The starting design was a 63-residue helical minibinder, set against a dehydrogenase from Lactobacillales. All the structures and effects on binding described here came from a structure prediction model, and none from an experiment.

Target sequence: MMKKKVVLITGGTSGVGLAIAKSFAEIPTEIVLVGRNRARAIAAVQEIQSLSPSSDVSYLLGDLADPTENKRLATTFMTTHSRLDILFNSAGNIPKTASNNIALNLQSHYWLTHNLASTLEKSDDPRVFIITGMPLAIQLGPVYEHQFNLVDRGLWLLTHKTLLVTILAHELKSWHIKVNALFPGGVQSDLLPWTKNLGNTEVAIASKLATQSRYQTITGQFFDDKGNLVRLNNRKYGLKRAKSVLKRYLPLKTDLN

Starting binder sequence: MRERVERAVEALRRELPEGDVRILIRFFDRASEEILEPLFNGDEINVPALLAYIFSWPVGGDD

Predicted starting complex, target first:
Amino acid sequence: MMKKKVVLITGGTSGVGLAIAKSFAEIPTEIVLVGRNRARAIAAVQEIQSLSPSSDVSYLLGDLADPTENKRLATTFMTTHSRLDILFNSAGNIPKTASNNIALNLQSHYWLTHNLASTLEKSDDPRVFIITGMPLAIQLGPVYEHQFNLVDRGLWLLTHKTLLVTILAHELKSWHIKVNALFPGGVQSDLLPWTKNLGNTEVAIASKLATQSRYQTITGQFFDDKGNLVRLNNRKYGLKRAKSVLKRYLPLKTDLN
Amino acid sequence: MRERVERAVEALRRELPEGDVRILIRFFDRASEEILEPLFNGDEINVPALLAYIFSWPVGGDD
């Protein structure tokens, strides 16, 4: 008898994360949504449960930007779950400051993925996704370390999350945990009325990338919103560059050659 | 579509540093009409929708 996949979605109570959860509507799964707001989390669970009557939907609350809360949330998850199959790192906000951008939108994903690595290892086929952004912006944008305004912080984040995928894929390779980037496409959100023109209410490709066997061995790569691999420049996004740039922000694992 | 993009670039130059605008111009130059069409309200660029698309905002909202 096949066990239900266990899926954890950070930022899963609204926006892109909620749209990712909707892509599992026809796949019986155990879905855990992470958010900060209890009322929004309850509403999100009710919505996903109604779309997925054969699934088990629940939530956890925590501020993933705080490293102590990040670890506590992972520990709480592990007290009720012996296995994690699929992690979507979709938590984030519009980056109003550099420090919040670094902590929530970059560091939190690294911490949480490592805090859950032993639980991911229990899966036969563990897959981790980092939600990124527009492929052309990532392909064309330079890697830089300043964050002077909103657009600077946005472009800084796209390149640094892409470098993060390279780092995590490398660091978790011996655990057979696959780590890939995903562009969710243009997703509309009730929380942000100006997104109405973006046509998608779900990230349909997310459940396919997470569950289909043809993606099982792919790691350290970037998927667009149609499931196609996006070619990235290795000098810009390879392991050497990722280590050099990200050591400023992350406690990278010791490289033994 | 070209005339709409030219007006969008002019609007962006009034609000953003030159380096940021150059990156966005390269996006406009390469993006298909399928990608660009939803980012416009009539003949004018919807700047918040553009940024939400490029940066995948909100990535879990305020969570």

The binder's second helix lay along the target's Leu136, Leu140 and Val151. Its fourth helix set Tyr53 and Ile54 against the target's Met134, and Phe55 against a patch formed by the target's Val151, Gly154, Leu155 and Leu158. The binder's tail ran on to a salt bridge with the target's Arg40. Each mutant was made from, and compared with, the best design so far, called the template.

Glutamate in place of Gly60, in the binder's tail, left predicted affinity about the same. The glycine backbone had hydrogen-bonded to the target's Ser14, whereas glutamate found no lasting partner. The salt bridge to the target's Arg40 passed from the binder's Asp63 to Asp62, suggesting a tail able to rearrange at little cost. The starting design remained the template.

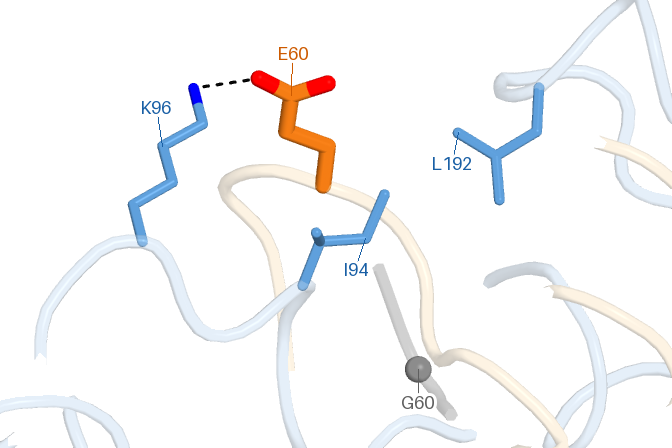
Glutamate (orange) in place of Gly60 (gray), with the target's Ile94, Lys96 and Leu192 (blue) and the old binder laid onto the new pose. The close-ups each come from a single predicted structure, whose polar contacts are dashed; only those that persist from model to model count as bonds in the text.

Glutamate in place of Ile35, in the third helix, gave a better predicted binder and became the template. Isoleucine had rested on the target's Met134, while glutamate only grazed that residue and Leu136. Packing on the target's Val151, Leu140 and Trp194 also thinned elsewhere, so the contacts did not explain the gain.

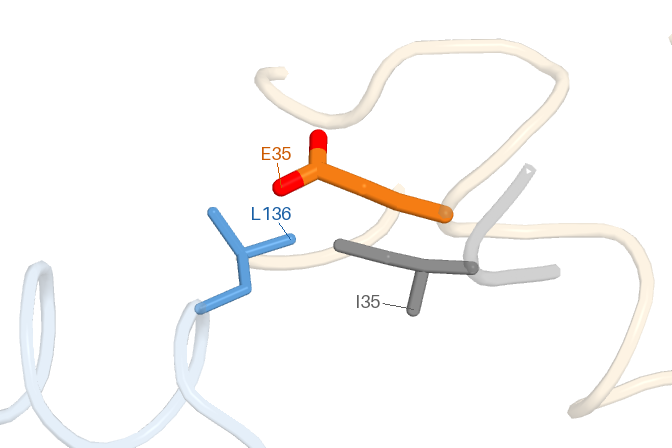
Glutamate in place of Ile35 near the target's Leu136, with the old binder overlaid on the new pose.

With isoleucine in place of Val59, in the tail, predicted affinity fell. Valine had touched the target's Ser189 and Leu192, but isoleucine kept only Leu192, and the binder's Phe27 shifted from the target's Ala137, Leu140 and Leu155 to Met134. The site may have had little room for an extra carbon.

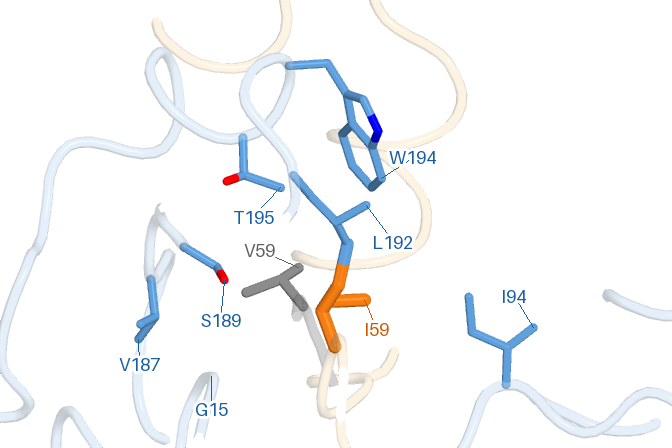
Isoleucine in place of Val59, among target residues including Gly15, Ser189, Leu192 and Thr195.

Leucine in place of Phe27, in the second helix, improved the modelled interface and was carried forward. The ring had lain against the target's Ala137, Leu140 and Leu155; leucine settled on Leu136 and Ala137. The binder's Asp20 also traded a hydrogen bond to the target's Asn149 for bonds to the backbone of Val151 and Asp152. A smaller hydrophobic side chain perhaps let the whole helix seat more comfortably.

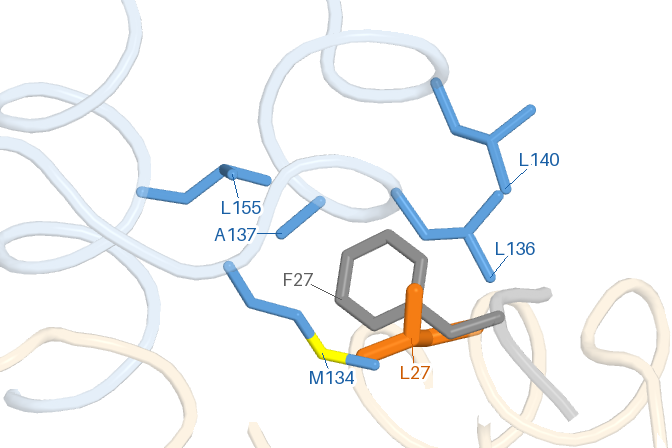
Leucine in place of Phe27, with the target's Met134, Leu136, Ala137, Leu140 and Leu155.

The mutant with proline in place of Asn41, in the loop after the third helix, ranked better and became the template. Asparagine had scarcely reached the target's Asn197, whereas proline packed against it, and the binder's Ala52 regained contact with the target's Trp194. Proline's ring restricts the backbone, which may have held this loop in a shape suited to the target.

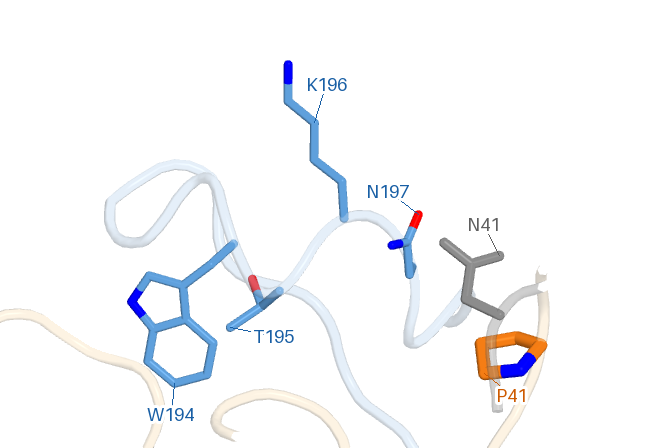
Proline in place of Asn41, beside the target's Trp194, Thr195, Lys196 and Asn197.

Arginine in place of Asp20, in the second helix, made a far poorer predicted binder. Aspartate had hydrogen-bonded to the backbone of the target's Leu150, Val151 and Asp152. Arginine instead reached the target's Tyr144 and His146 and formed a salt bridge with Asp152. A short carboxylate suits the exposed backbone NH groups at the start of a helix, and the new salt bridge apparently could not replace that fit.

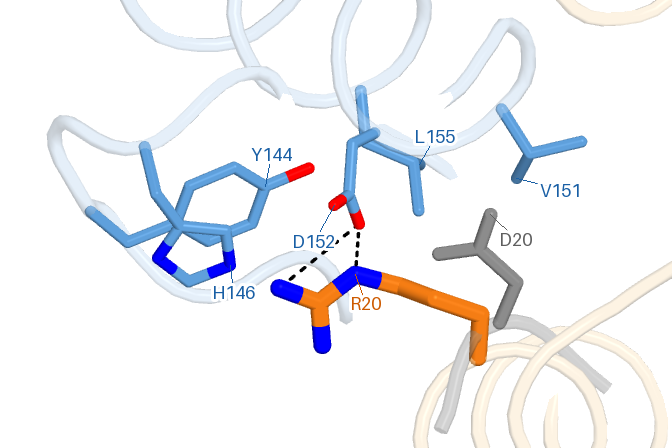
Arginine in place of Asp20, with the target's Tyr144, His146, Val151 and Asp152 and the old binder superimposed on the new pose.

Valine in place of Ala49, in the fourth helix, ranked about level with the template and was not kept. It retained alanine's contact with the target's Leu198 and added Trp194, but the binder's Asn46 lost its hydrogen bond to that tryptophan's backbone. The gain and loss may have cancelled.

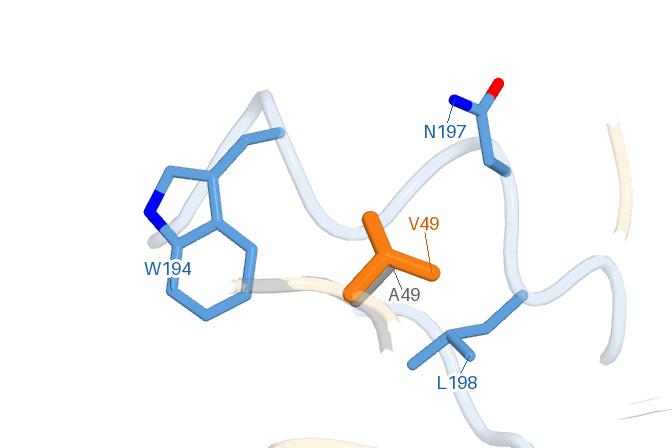
Valine in place of Ala49, next to the target's Trp194, Asn197 and Leu198.

Predicted affinity fell sharply with serine in place of the binder's Pro41. Serine only brushed the target's Asn197, much as asparagine had, and no other contact changed. This supported the idea that proline contributed both packing and loop stiffness.

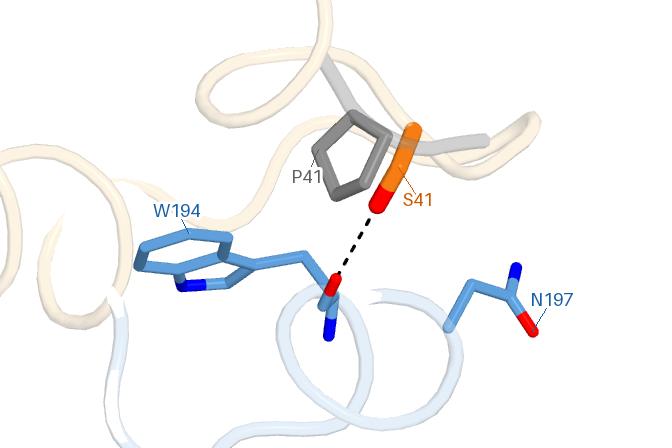
Serine in place of Pro41, with the target's Trp194 and Asn197.

Arginine in place of Pro58, in the tail, was expected to hurt binding badly. Proline had rested on the target's Gly92 and Asn93, while arginine hydrogen-bonded to the backbone of Gly11 and Gly92. Farther off, the binder's Asp20 lost its bonds to the target's Leu150 and Asp152. Exchanging a compact, rigid residue for a long one may have disturbed the seating of the whole binder.

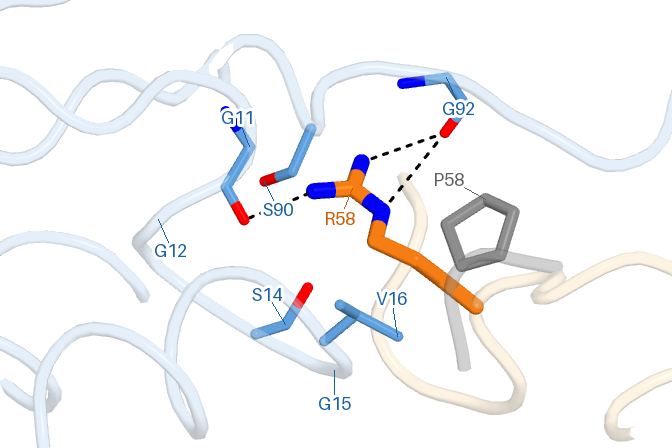
Arginine in place of Pro58, among target residues including Gly11, Gly15 and Gly92.

With histidine in place of the binder's Asp20, the modelled interface deteriorated greatly. Histidine still touched the target's Val151 but made none of aspartate's hydrogen bonds to the backbone. Like arginine, it was bulkier and lacked the negative charge, pointing again to the carboxylate as the useful feature.

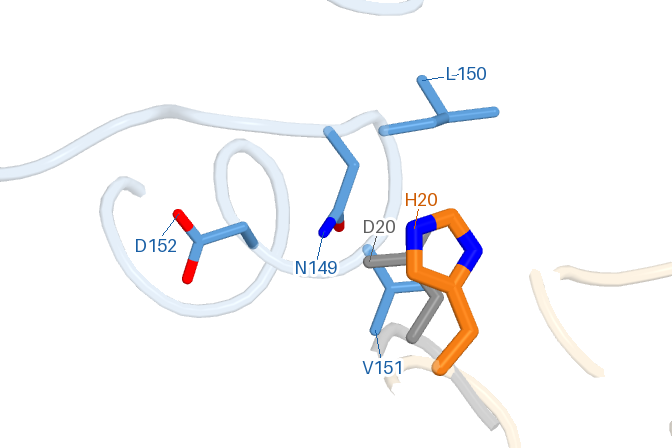
Histidine in place of Asp20, beside the target's Asn149, Leu150, Val151 and Asp152.

Valine in place of Phe55, in the fourth helix, ranked far worse. Of the target patch that the ring had covered, valine reached Gly154 and Leu158 but missed Val151 and Leu155. A glycine leaves a hollow on a helix surface, and valine was probably too small to span this one.

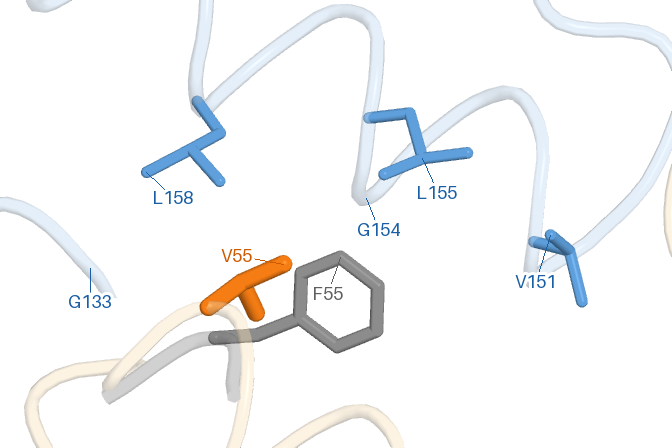
Valine in place of Phe55, with the target's Gly133, Val151, Gly154, Leu155 and Leu158.

Glutamate in place of Asp62, near the binder's end, was expected neither to help nor to hurt, and the template stood. Both acids made only glancing contact with the target's Arg36 and Arg40. The substitution preserved the charge at a loosely held position, which likely explained its small effect.

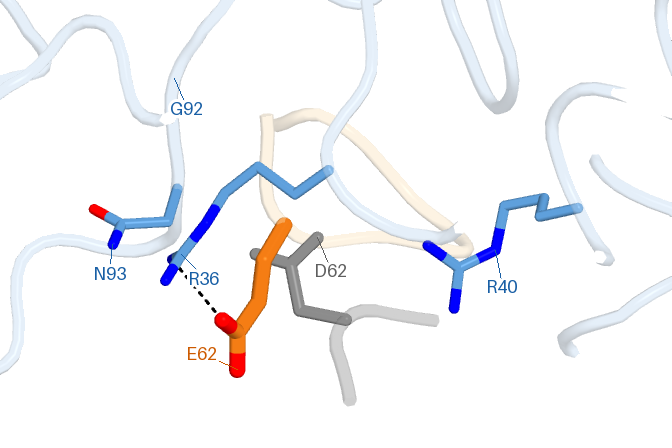
Glutamate in place of Asp62, near the target's Arg36, Arg40, Gly92 and Asn93.

Alanine in place of Leu24, in the second helix, produced a much poorer predicted binder. Leucine had leaned on the target's Val151, whereas alanine held no consistent contact. One turn away, the binder's Asp20 lost its bonds to the backbone of the target's Leu150 and Val151. The hydrophobic contact thus seemed to brace the polar ones beside it.

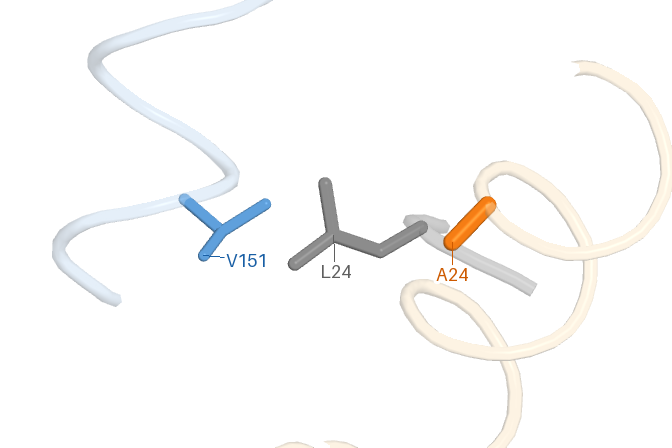
Alanine in place of Leu24, opposite the target's Val151.

Histidine in place of Ala31, just after the second helix, caused a large fall in predicted affinity. Alanine had hardly touched the target's Leu136; histidine packed against it, while the binder's Leu27 lost its own contact there. The larger residue may have crowded out a better-placed neighbour.

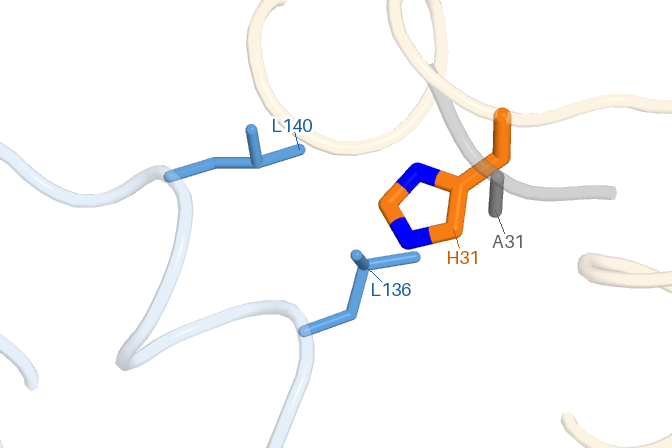
Histidine in place of Ala31, with the target's Leu136 and Leu140.

With methionine in place of the binder's Leu24, the ranking barely moved, and leucine was retained. Methionine met the target's Val151 just as leucine had, with no changes elsewhere. Taken with the alanine mutant, this suggested that the position needed hydrophobic reach more than one exact shape.

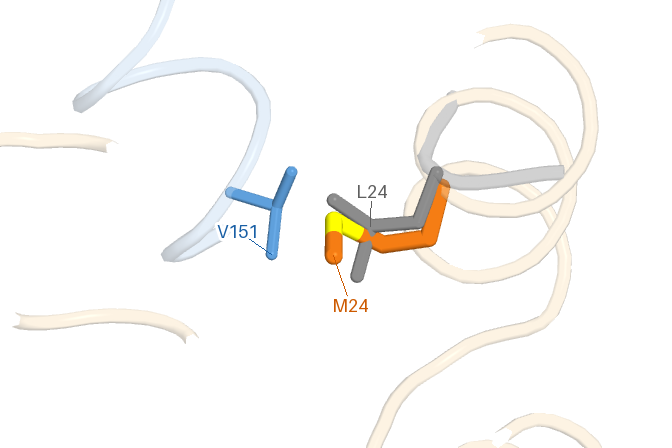
Methionine in place of Leu24, beside the target's Val151.

Glutamate in place of Arg30, in the second helix, left predicted affinity essentially unchanged and was not adopted. Both side chains lay against the target's Leu140. Since reversing the charge mattered so little, the contact probably relied on the hydrocarbon stem that each provides.

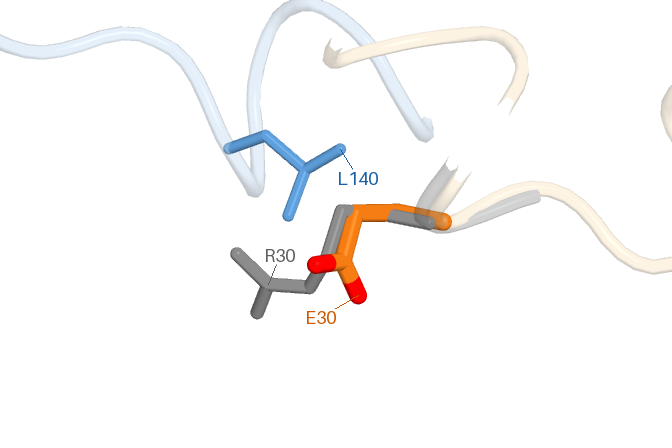
Glutamate in place of Arg30, next to the target's Leu140.

The mutant with tyrosine in place of the binder's Phe55 ranked far worse. Tyrosine covered the same patch and added a hydrogen bond to the backbone of the target's Val151. However, the binder's Pro17, Asp20 and Ile23 lost contacts with the target's Asn149, Leu150 and Asp152, respectively. Making room for the hydroxyl may have pushed this neighbouring part of the interface out of position.

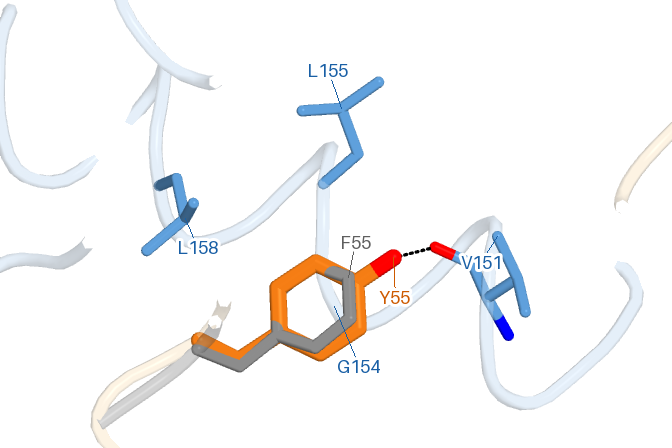
Tyrosine in place of Phe55, with the target's Val151, Gly154, Leu155 and Leu158.

Glutamate in place of the binder's Pro41 made the modelled interface deteriorate severely. The contact with the target's Asn197 vanished, glutamate found no stable alternative, and the binder's Asp20 lost its bond to the target's Leu150. As with asparagine and serine, a more flexible loop was a plausible cause.

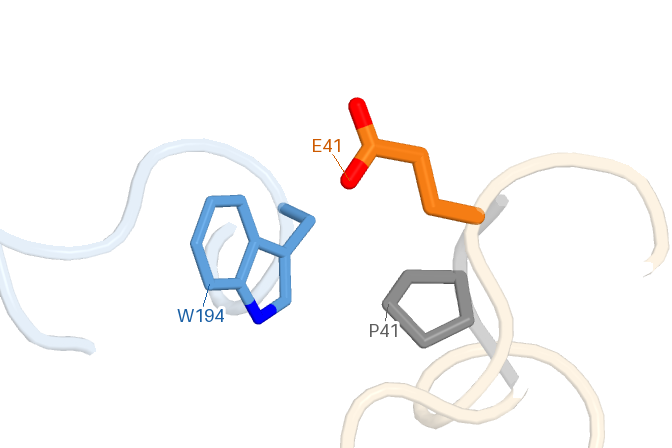
Glutamate in place of Pro41, with the target's Trp194 and the old binder laid over the new pose.

The best design overall carried leucine in place of Phe27, glutamate in place of Ile35 and proline in place of Asn41. It was a far better predicted binder than the starting design, and its interface was modelled with confidence.

Final binder sequence: MRERVERAVEALRRELPEGDVRILIRLFDRASEEELEPLFPGDEINVPALLAYIFSWPVGGDD

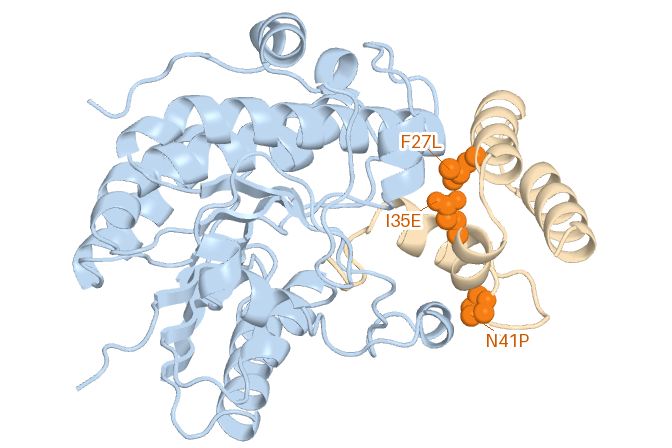
The whole final complex, with the target pale blue, the binder pale orange and the binder's substituted Leu27, Glu35 and Pro41 side chains as orange spheres.

The predictions favored a binder that gripped the target around Val151 with three complementary side chains: aspartate at binder position 20 to accept backbone hydrogen bonds, leucine or methionine at 24 to pack alongside it, and phenylalanine at 55 to cover the hollow at the target's Gly154. They also favored proline at binder positions 41 and 58, leucine over phenylalanine at 27, a small residue at 31, valine over isoleucine at 59 and, for unclear reasons, glutamate over isoleucine at 35. The binder's Tyr53, Ile54 and Trp57 held the same contacts in the starting and final designs but were never varied, while positions 30, 49, 60 and 62 tolerated the substitutions tried.

The changes to avoid, by these predictions, were removing the carboxylate at 20, shortening 24, shrinking the side chain or adding a hydroxyl at 55, replacing either proline, and adding bulk at 31 or 59. A new hydrogen bond or salt bridge did not raise predicted affinity when it came at the expense of the fit between the binder's Asp20 and the target's backbone.